The target is an HPt domain-containing protein from a BD1-7 clade bacterium.

Target sequence: MTQPTVDDLALKELRAIMGEDFQLLVDTFVQDSQVRIESIKQAIEGLDAEALRVAAHSFKGSALNLSAGKLTELCRQLEQKGRDGTLEGAAQILMDIRTEYDAVRAHLRAE

Starting binder sequence: MKELLRKIAKYALQQLIPEGSDEEIEKILDAVENVPSEEDAMAYIERVLDKVPPPPEPPIPREEMLELLRIIVRKYKKLKQ

Predicted complex (target, then binder):
Amino acid sequence: MTQPTVDDLALKELRAIMGEDFQLLVDTFVQDSQVRIESIKQAIEGLDAEALRVAAHSFKGSALNLSAGKLTELCRQLEQKGRDGTLEGAAQILMDIRTEYDAVRAHLRAE
Amino acid sequence: MKELLRKIAKYALQQLIPEGSDEEIEKILDAVENVPSEEDAMAYIERVLDKVPPPPEPPIPREEMLELLRIIVRKYKKLKQ
Repeated sequence: MTQPTVDDLALKELRAIMGEDFQLLVDTFVQDSQVRIESIKQAIEGLDAEALRVAAHSFKGSALNLSAGKLTELCRQLEQKGRDGTLEGAAQILMDIRTEYDAVRAHLRAE
Repeated sequence: MKELLRKIAKYALQQLIPEGSDEEIEKILDAVENVPSEEDAMAYIERVLDKVPPPPEPPIPREEMLELLRIIVRKYKKLKQ
């Protein structure tokens, strides 16, 4: 299934609902996401699968609540690795997350 | 529209109560949804938060998350008209 970075319709609806407050939501998400990405990195470097699961679950929730579908799916994959007790492949998925997050951020700020 | 606002409210509450389970957050949102005014809803939320120690170094300042949540609650109550 193909997942866009951010659905243009979802983004349009979000802008409509938030109006002048949309910038606050974007700034909040950006700041939160940077902390979450660092937590995931720390979990991988510390070889801590449970910390990975927790951090990935949290970021998945944030991405889902902001309708960032592809980012949500990548976070789900890391969460599953944490559930399985493995770090195998986690560093590559984190790299994919950084790329996707940059794309999400650019879409949110371009509006 | 109500579903999207609820999702953003959940986002804000999860930041304010990082140790809160998904079930606990949903119960708070249900309670907020049933209160008729923004002022009463925010008073309820603040009473809940008084029972939960804030994390020492949150990624987002508490007052910023409360402001976002108040904005969302206001928009939600307007839709009930």

All structures here are models, and every binding effect is predicted from them, not measured.

How do the binder substitutions L5R and Q15K affect the predicted favourability of binding?

Result: It falls sharply, and the starting design remains the template. In its first helix, Leu5 touches target Ile17 and Gln15 hydrogen-bonds to target Asp32. The variant cannot be docked with confidence, so its contacts offer no explanation.

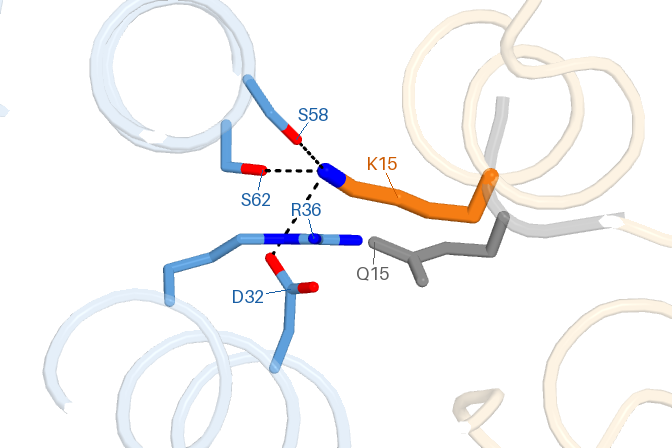
Q15K beside target Asp32, Arg36, Ser58 and Ser62, with the old side chain gray, the new one orange and target residues blue. These views use one predicted model apiece and draw its polar contacts as dashes; the text counts only contacts that most of the models share.

Would swapping the template for the M1S, I60V design improve predicted binding?

Result: Yes, and it becomes the template. At the binder's tip, Ser1 trades methionine's contact with target Ile17 for hydrogen bonding to target Glu13, a plausible gain. Val60, in a loop, keeps isoleucine's contacts with target Thr28, Gln31 and Asp32.

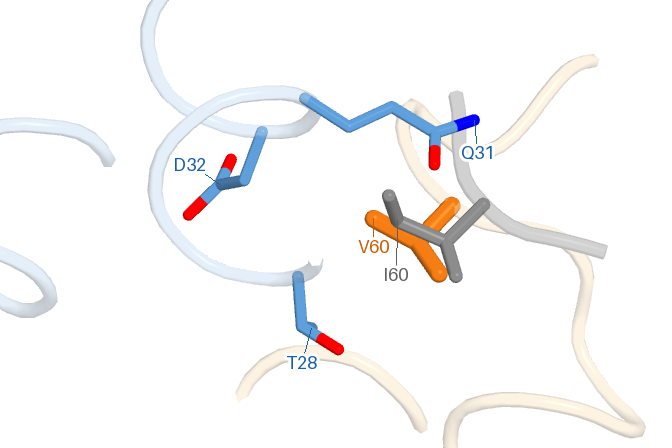
I60V beside target Thr28, Gln31 and Asp32.

Are S1Y and Q15R likely to harm binding?

Result: Yes, severely. Tyr1 rests against target Glu13 and Ile17 without serine's hydrogen bonding. Gln15 bonds to target Asp32, Arg36 and Ser62, whereas arginine bonds to Ser58 and Ser62 and brings its positive charge near Arg36, probably causing repulsion.

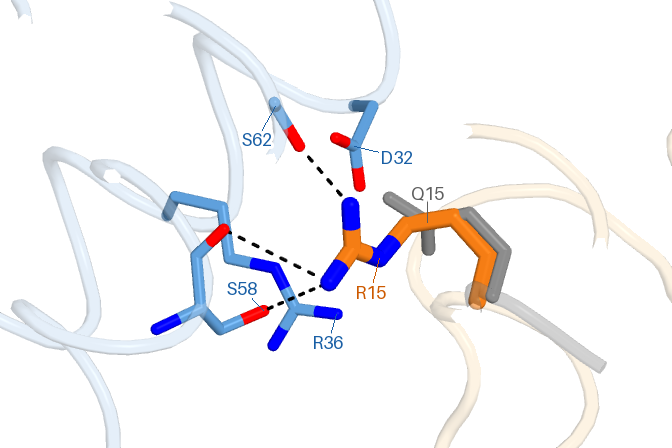
Q15R beside target Asp32, Arg36, Ser58 and Ser62.

Do S1D and Q15W reduce predicted binding?

Result: Yes, greatly. Asp1 replaces hydrogen bonding to target Glu13 with a meeting of negative charges. Bulky Trp15 still bonds to target Asp32 but loses Arg36 and Ser62. Either change could be responsible.

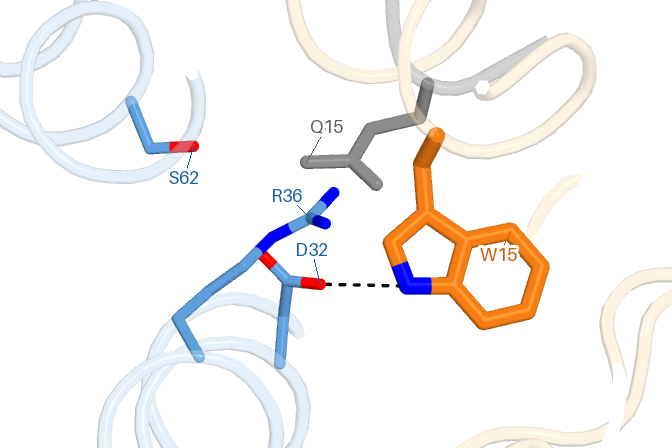
Q15W beside target Asp32, Arg36 and Ser62.

What happens to predicted binding with Y11F and K75H?

Result: It strengthens, giving a new template. Phe11 gives up tyrosine's hydrogen bond to target Asp32 but still nestles among target Leu25, Thr28, Phe29, Ser62, Asn65 and Leu66, a partly nonpolar pocket that may not need the hydroxyl. In the fourth helix, His75 exchanges lysine's salt bridge with target Asp21 for a hydrogen bond, keeping the bond to Ile17's backbone but not Met18's.

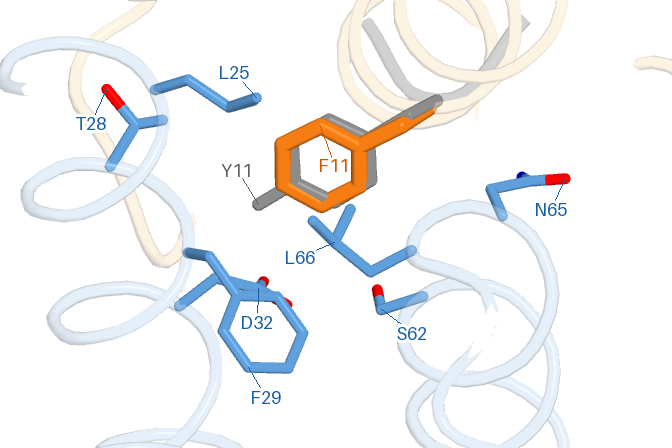
Y11F among target Leu25, Thr28, Phe29, Asp32, Ser62, Asn65 and Leu66.

Would the F11M, E64L design be a better predicted binder than the template?

Result: No, it is a major setback. Met11 retains only target Asn65, suggesting that a flexible chain fills this pocket less well than an aromatic ring. In the fourth helix, Glu64 only grazes target Gln31; leucine reaches target Leu24 and Thr28 without rescuing the design.

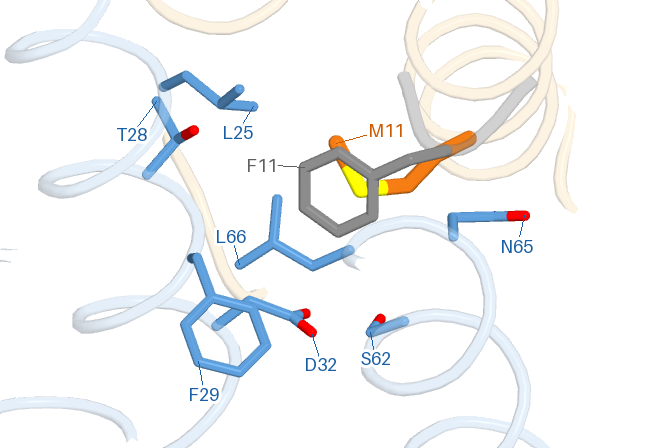
F11M among target Leu25, Thr28, Phe29, Asp32, Ser62, Asn65 and Leu66.

Is combining E64Y with I71M likely to harm binding?

Result: Yes, badly. Tyr64 finds no stable partner, while Met71, in the same helix, keeps isoleucine's contact with target Asp21 and adds Leu24. Binder Lys10 leaves target Asn65, but these shifts hardly explain so large a drop.

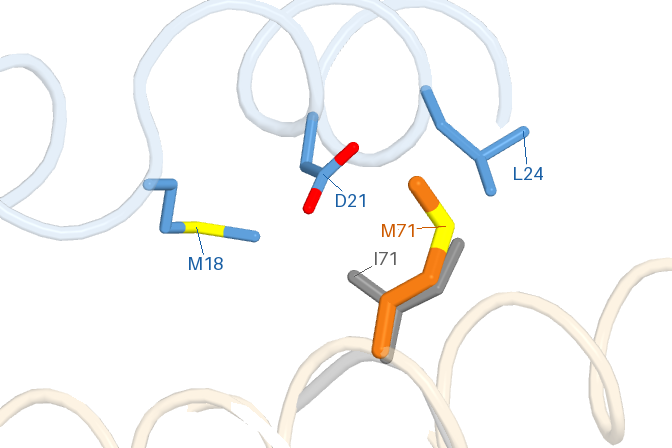
I71M beside target Met18, Asp21 and Leu24.

Do P59Y and M65I weaken predicted binding?

Result: Yes. The binder's loop residue Pro59 lies against target Asp32, Val35 and Arg36, whereas tyrosine keeps only Val35. Binder Ile65 largely gives up methionine's contact with target Thr28, and binder Val60 loses it too. The loop may sit less snugly.

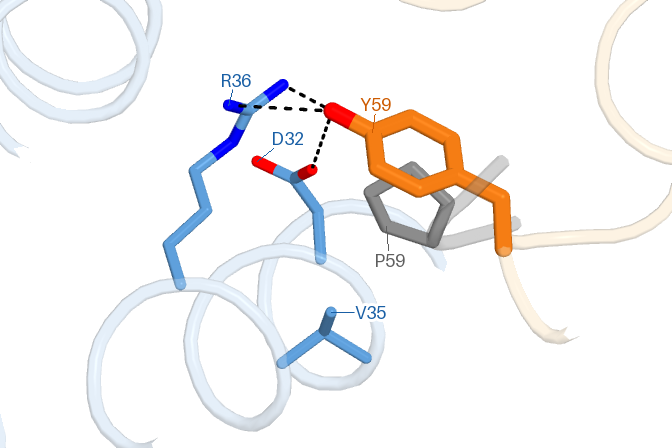
P59Y beside target Asp32, Val35 and Arg36.

How does predicted binding respond to P59F and I72V?

Result: It goes down. Phe59, like tyrosine, holds only target Val35, while binder residue 72 just brushes target Met18 before and after. Both aromatic designs suggest that compact, rigid proline suits this loop better.

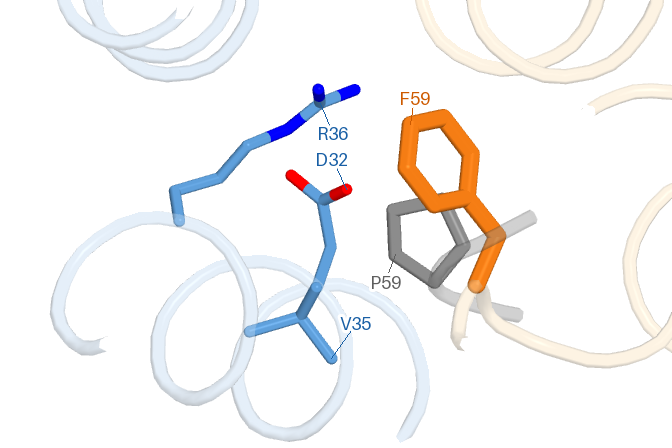
P59F beside target Asp32, Val35 and Arg36.

Would adopting K7A and H75A improve predicted binding?

Result: No, it is much worse. Ala7, in the first helix, still touches target Asn65 but loses lysine's hydrogen bond to Ser67. Ala75 scarcely reaches target Ile17, abandoning histidine's hydrogen bonds and its contact with target Met18. Both side chains are probably too short.

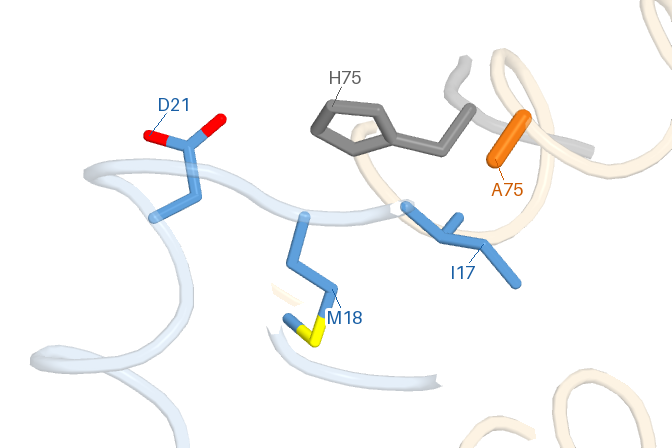
H75A beside target Ile17, Met18 and Asp21.

Are S1D and E64M likely to be harmful to binding?

Result: Yes. Asp1 again puts a negative charge near target Glu13 and loses the backbone hydrogen bond. Met64 gains contact with target Leu24, Asp27 and Thr28, but any benefit appears to be outweighed.

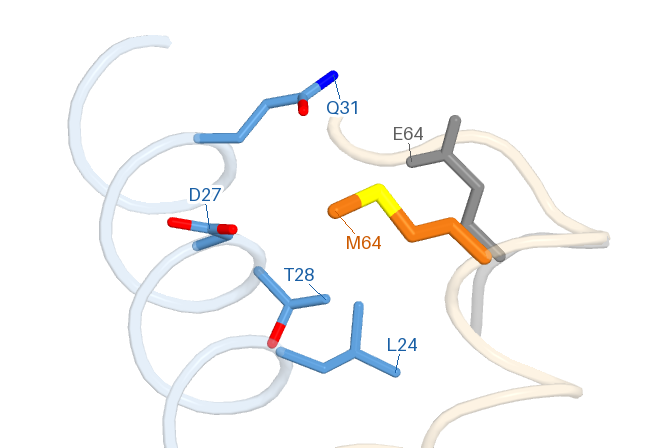
E64M beside target Leu24, Asp27, Thr28 and Gln31.

Do Q15L and H75K reduce predicted binding?

Result: Yes. Leu15 touches target Asp32 but cannot make glutamine's hydrogen bonds to Asp32 and Arg36. Lys75 restores the salt bridge with target Asp21 and the bond to Met18's backbone, yet the design still falls behind.

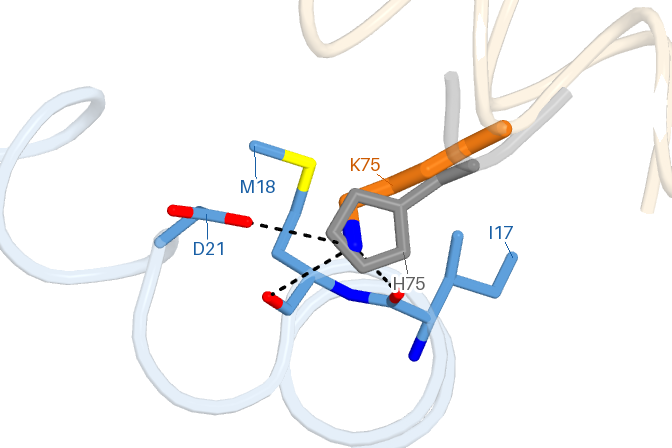
H75K beside target Ile17, Met18 and Asp21.

How is the predicted favourability of binding affected by L5A and K10R?

Result: It drops steeply. Ala5 loses leucine's contact with target Ile17, and Arg10, in the same helix, only skims target Asn65, where lysine rests. Uncovering nonpolar Ile17 is a plausible cost.

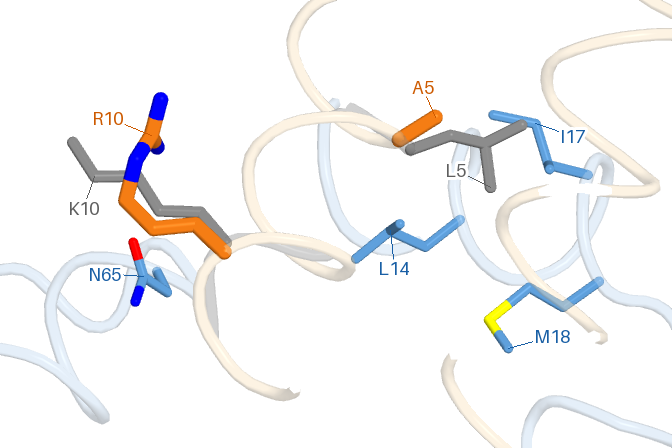
L5A and K10R beside target Leu14, Ile17, Met18 and Asn65.

Would the K7S, P61H design improve on the template's predicted binding?

Result: No, it is a large step back. Ser7, like alanine, keeps target Asn65 but misses Ser67. His61 hydrogen-bonds to target Gln31, which proline hardly reaches, but neighbouring binder Val60 loses target Thr28 and Gln31. Removing proline may unsettle the loop.

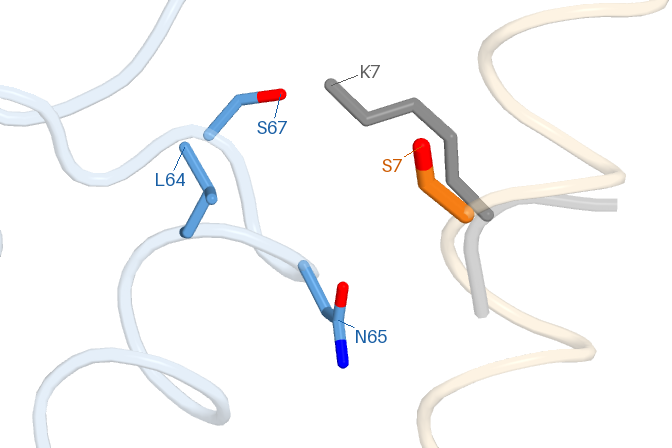
K7S beside target Leu64, Asn65 and Ser67.

Are I8A and E64Q likely to hurt binding?

Result: No, they are likely beneficial, and this design becomes the template. Ala8, in the first helix, largely surrenders isoleucine's contacts with target Leu14, Met18 and Leu25, but binder Leu5 now reaches Leu14 and Met18, perhaps using the freed space. Gln64 hydrogen-bonds to target Thr28 and Gln31. Unlike glutamate, its amide can donate such bonds as well as accept them.

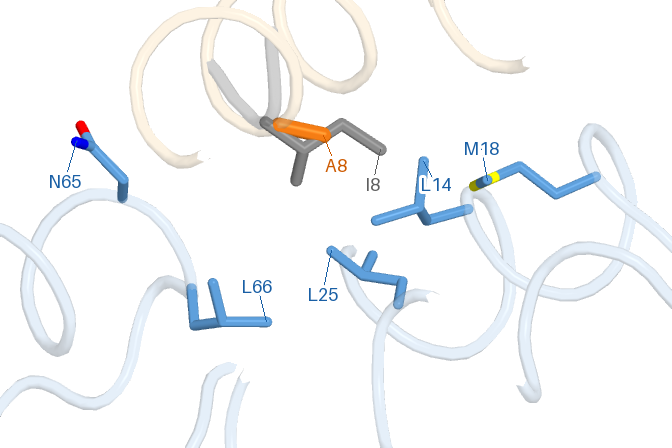
I8A beside target Leu14, Met18, Leu25, Asn65 and Leu66.

Do Q15L and V32A reduce predicted binding?

Result: No, it holds roughly steady, and the template stays. Leu15 again swaps hydrogen bonds for simple contact with target Asp32. Binder residue 32, in the second helix, has no lasting target contact either way. Glutamine's bonds therefore seem dispensable here, hinting that H75K caused the earlier loss, although the templates differ.

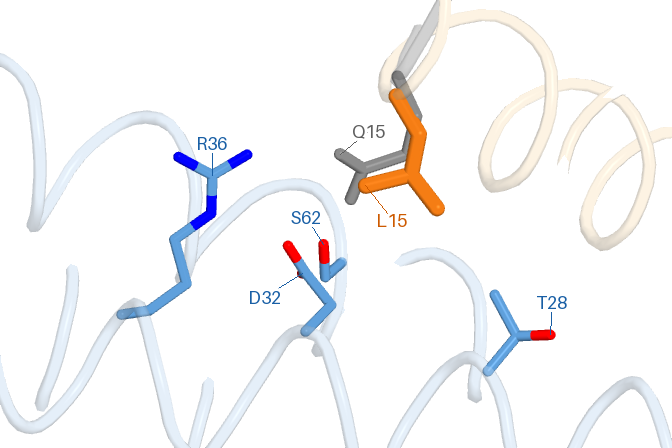
Q15L beside target Thr28, Asp32, Arg36 and Ser62.

The best design carries M1S, I8A, Y11F, I60V, E64Q and K75H. It has a confidently modelled interface and is predicted to bind far better than the start.

Final binder sequence: SKELLRKAAKFALQQLIPEGSDEEIEKILDAVENVPSEEDAMAYIERVLDKVPPPPEPPVPREQMLELLRIIVRHYKKLKQ

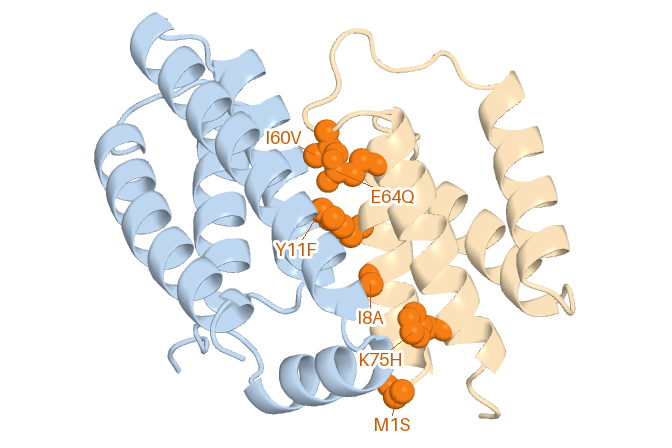
The final complex, with the target pale blue, the binder pale orange and side chains that differ from the start as orange spheres.

Because substitutions come in pairs, each single preference is an inference. In the binder's first helix, the predictions favor an aromatic ring at 11, filling the pocket around target Leu25, Phe29 and Leu66, and leucine at 5, covering target Leu14, Ile17 and Met18, with a small neighbour at 8. Position 1 suits a small polar residue beside target Glu13, and lysine at 7 fares better than short replacements. Position 15 accepts glutamine or leucine near target Asp32.

In the loop, the predictions favor Pro59 against target Val35 and Arg36, followed by Val60 against target Thr28 and Gln31. In the fourth helix, they favor Gln64 bonding to that same pair, Leu68 on target Leu24 and Leu25, and His75 linking target Ile17 and Asp21.

They argue against negative charge at binder position 1, positive charge or a large ring at 15, aromatics at 59, large hydrophobic residues at 64, and alanine at 5 or 75.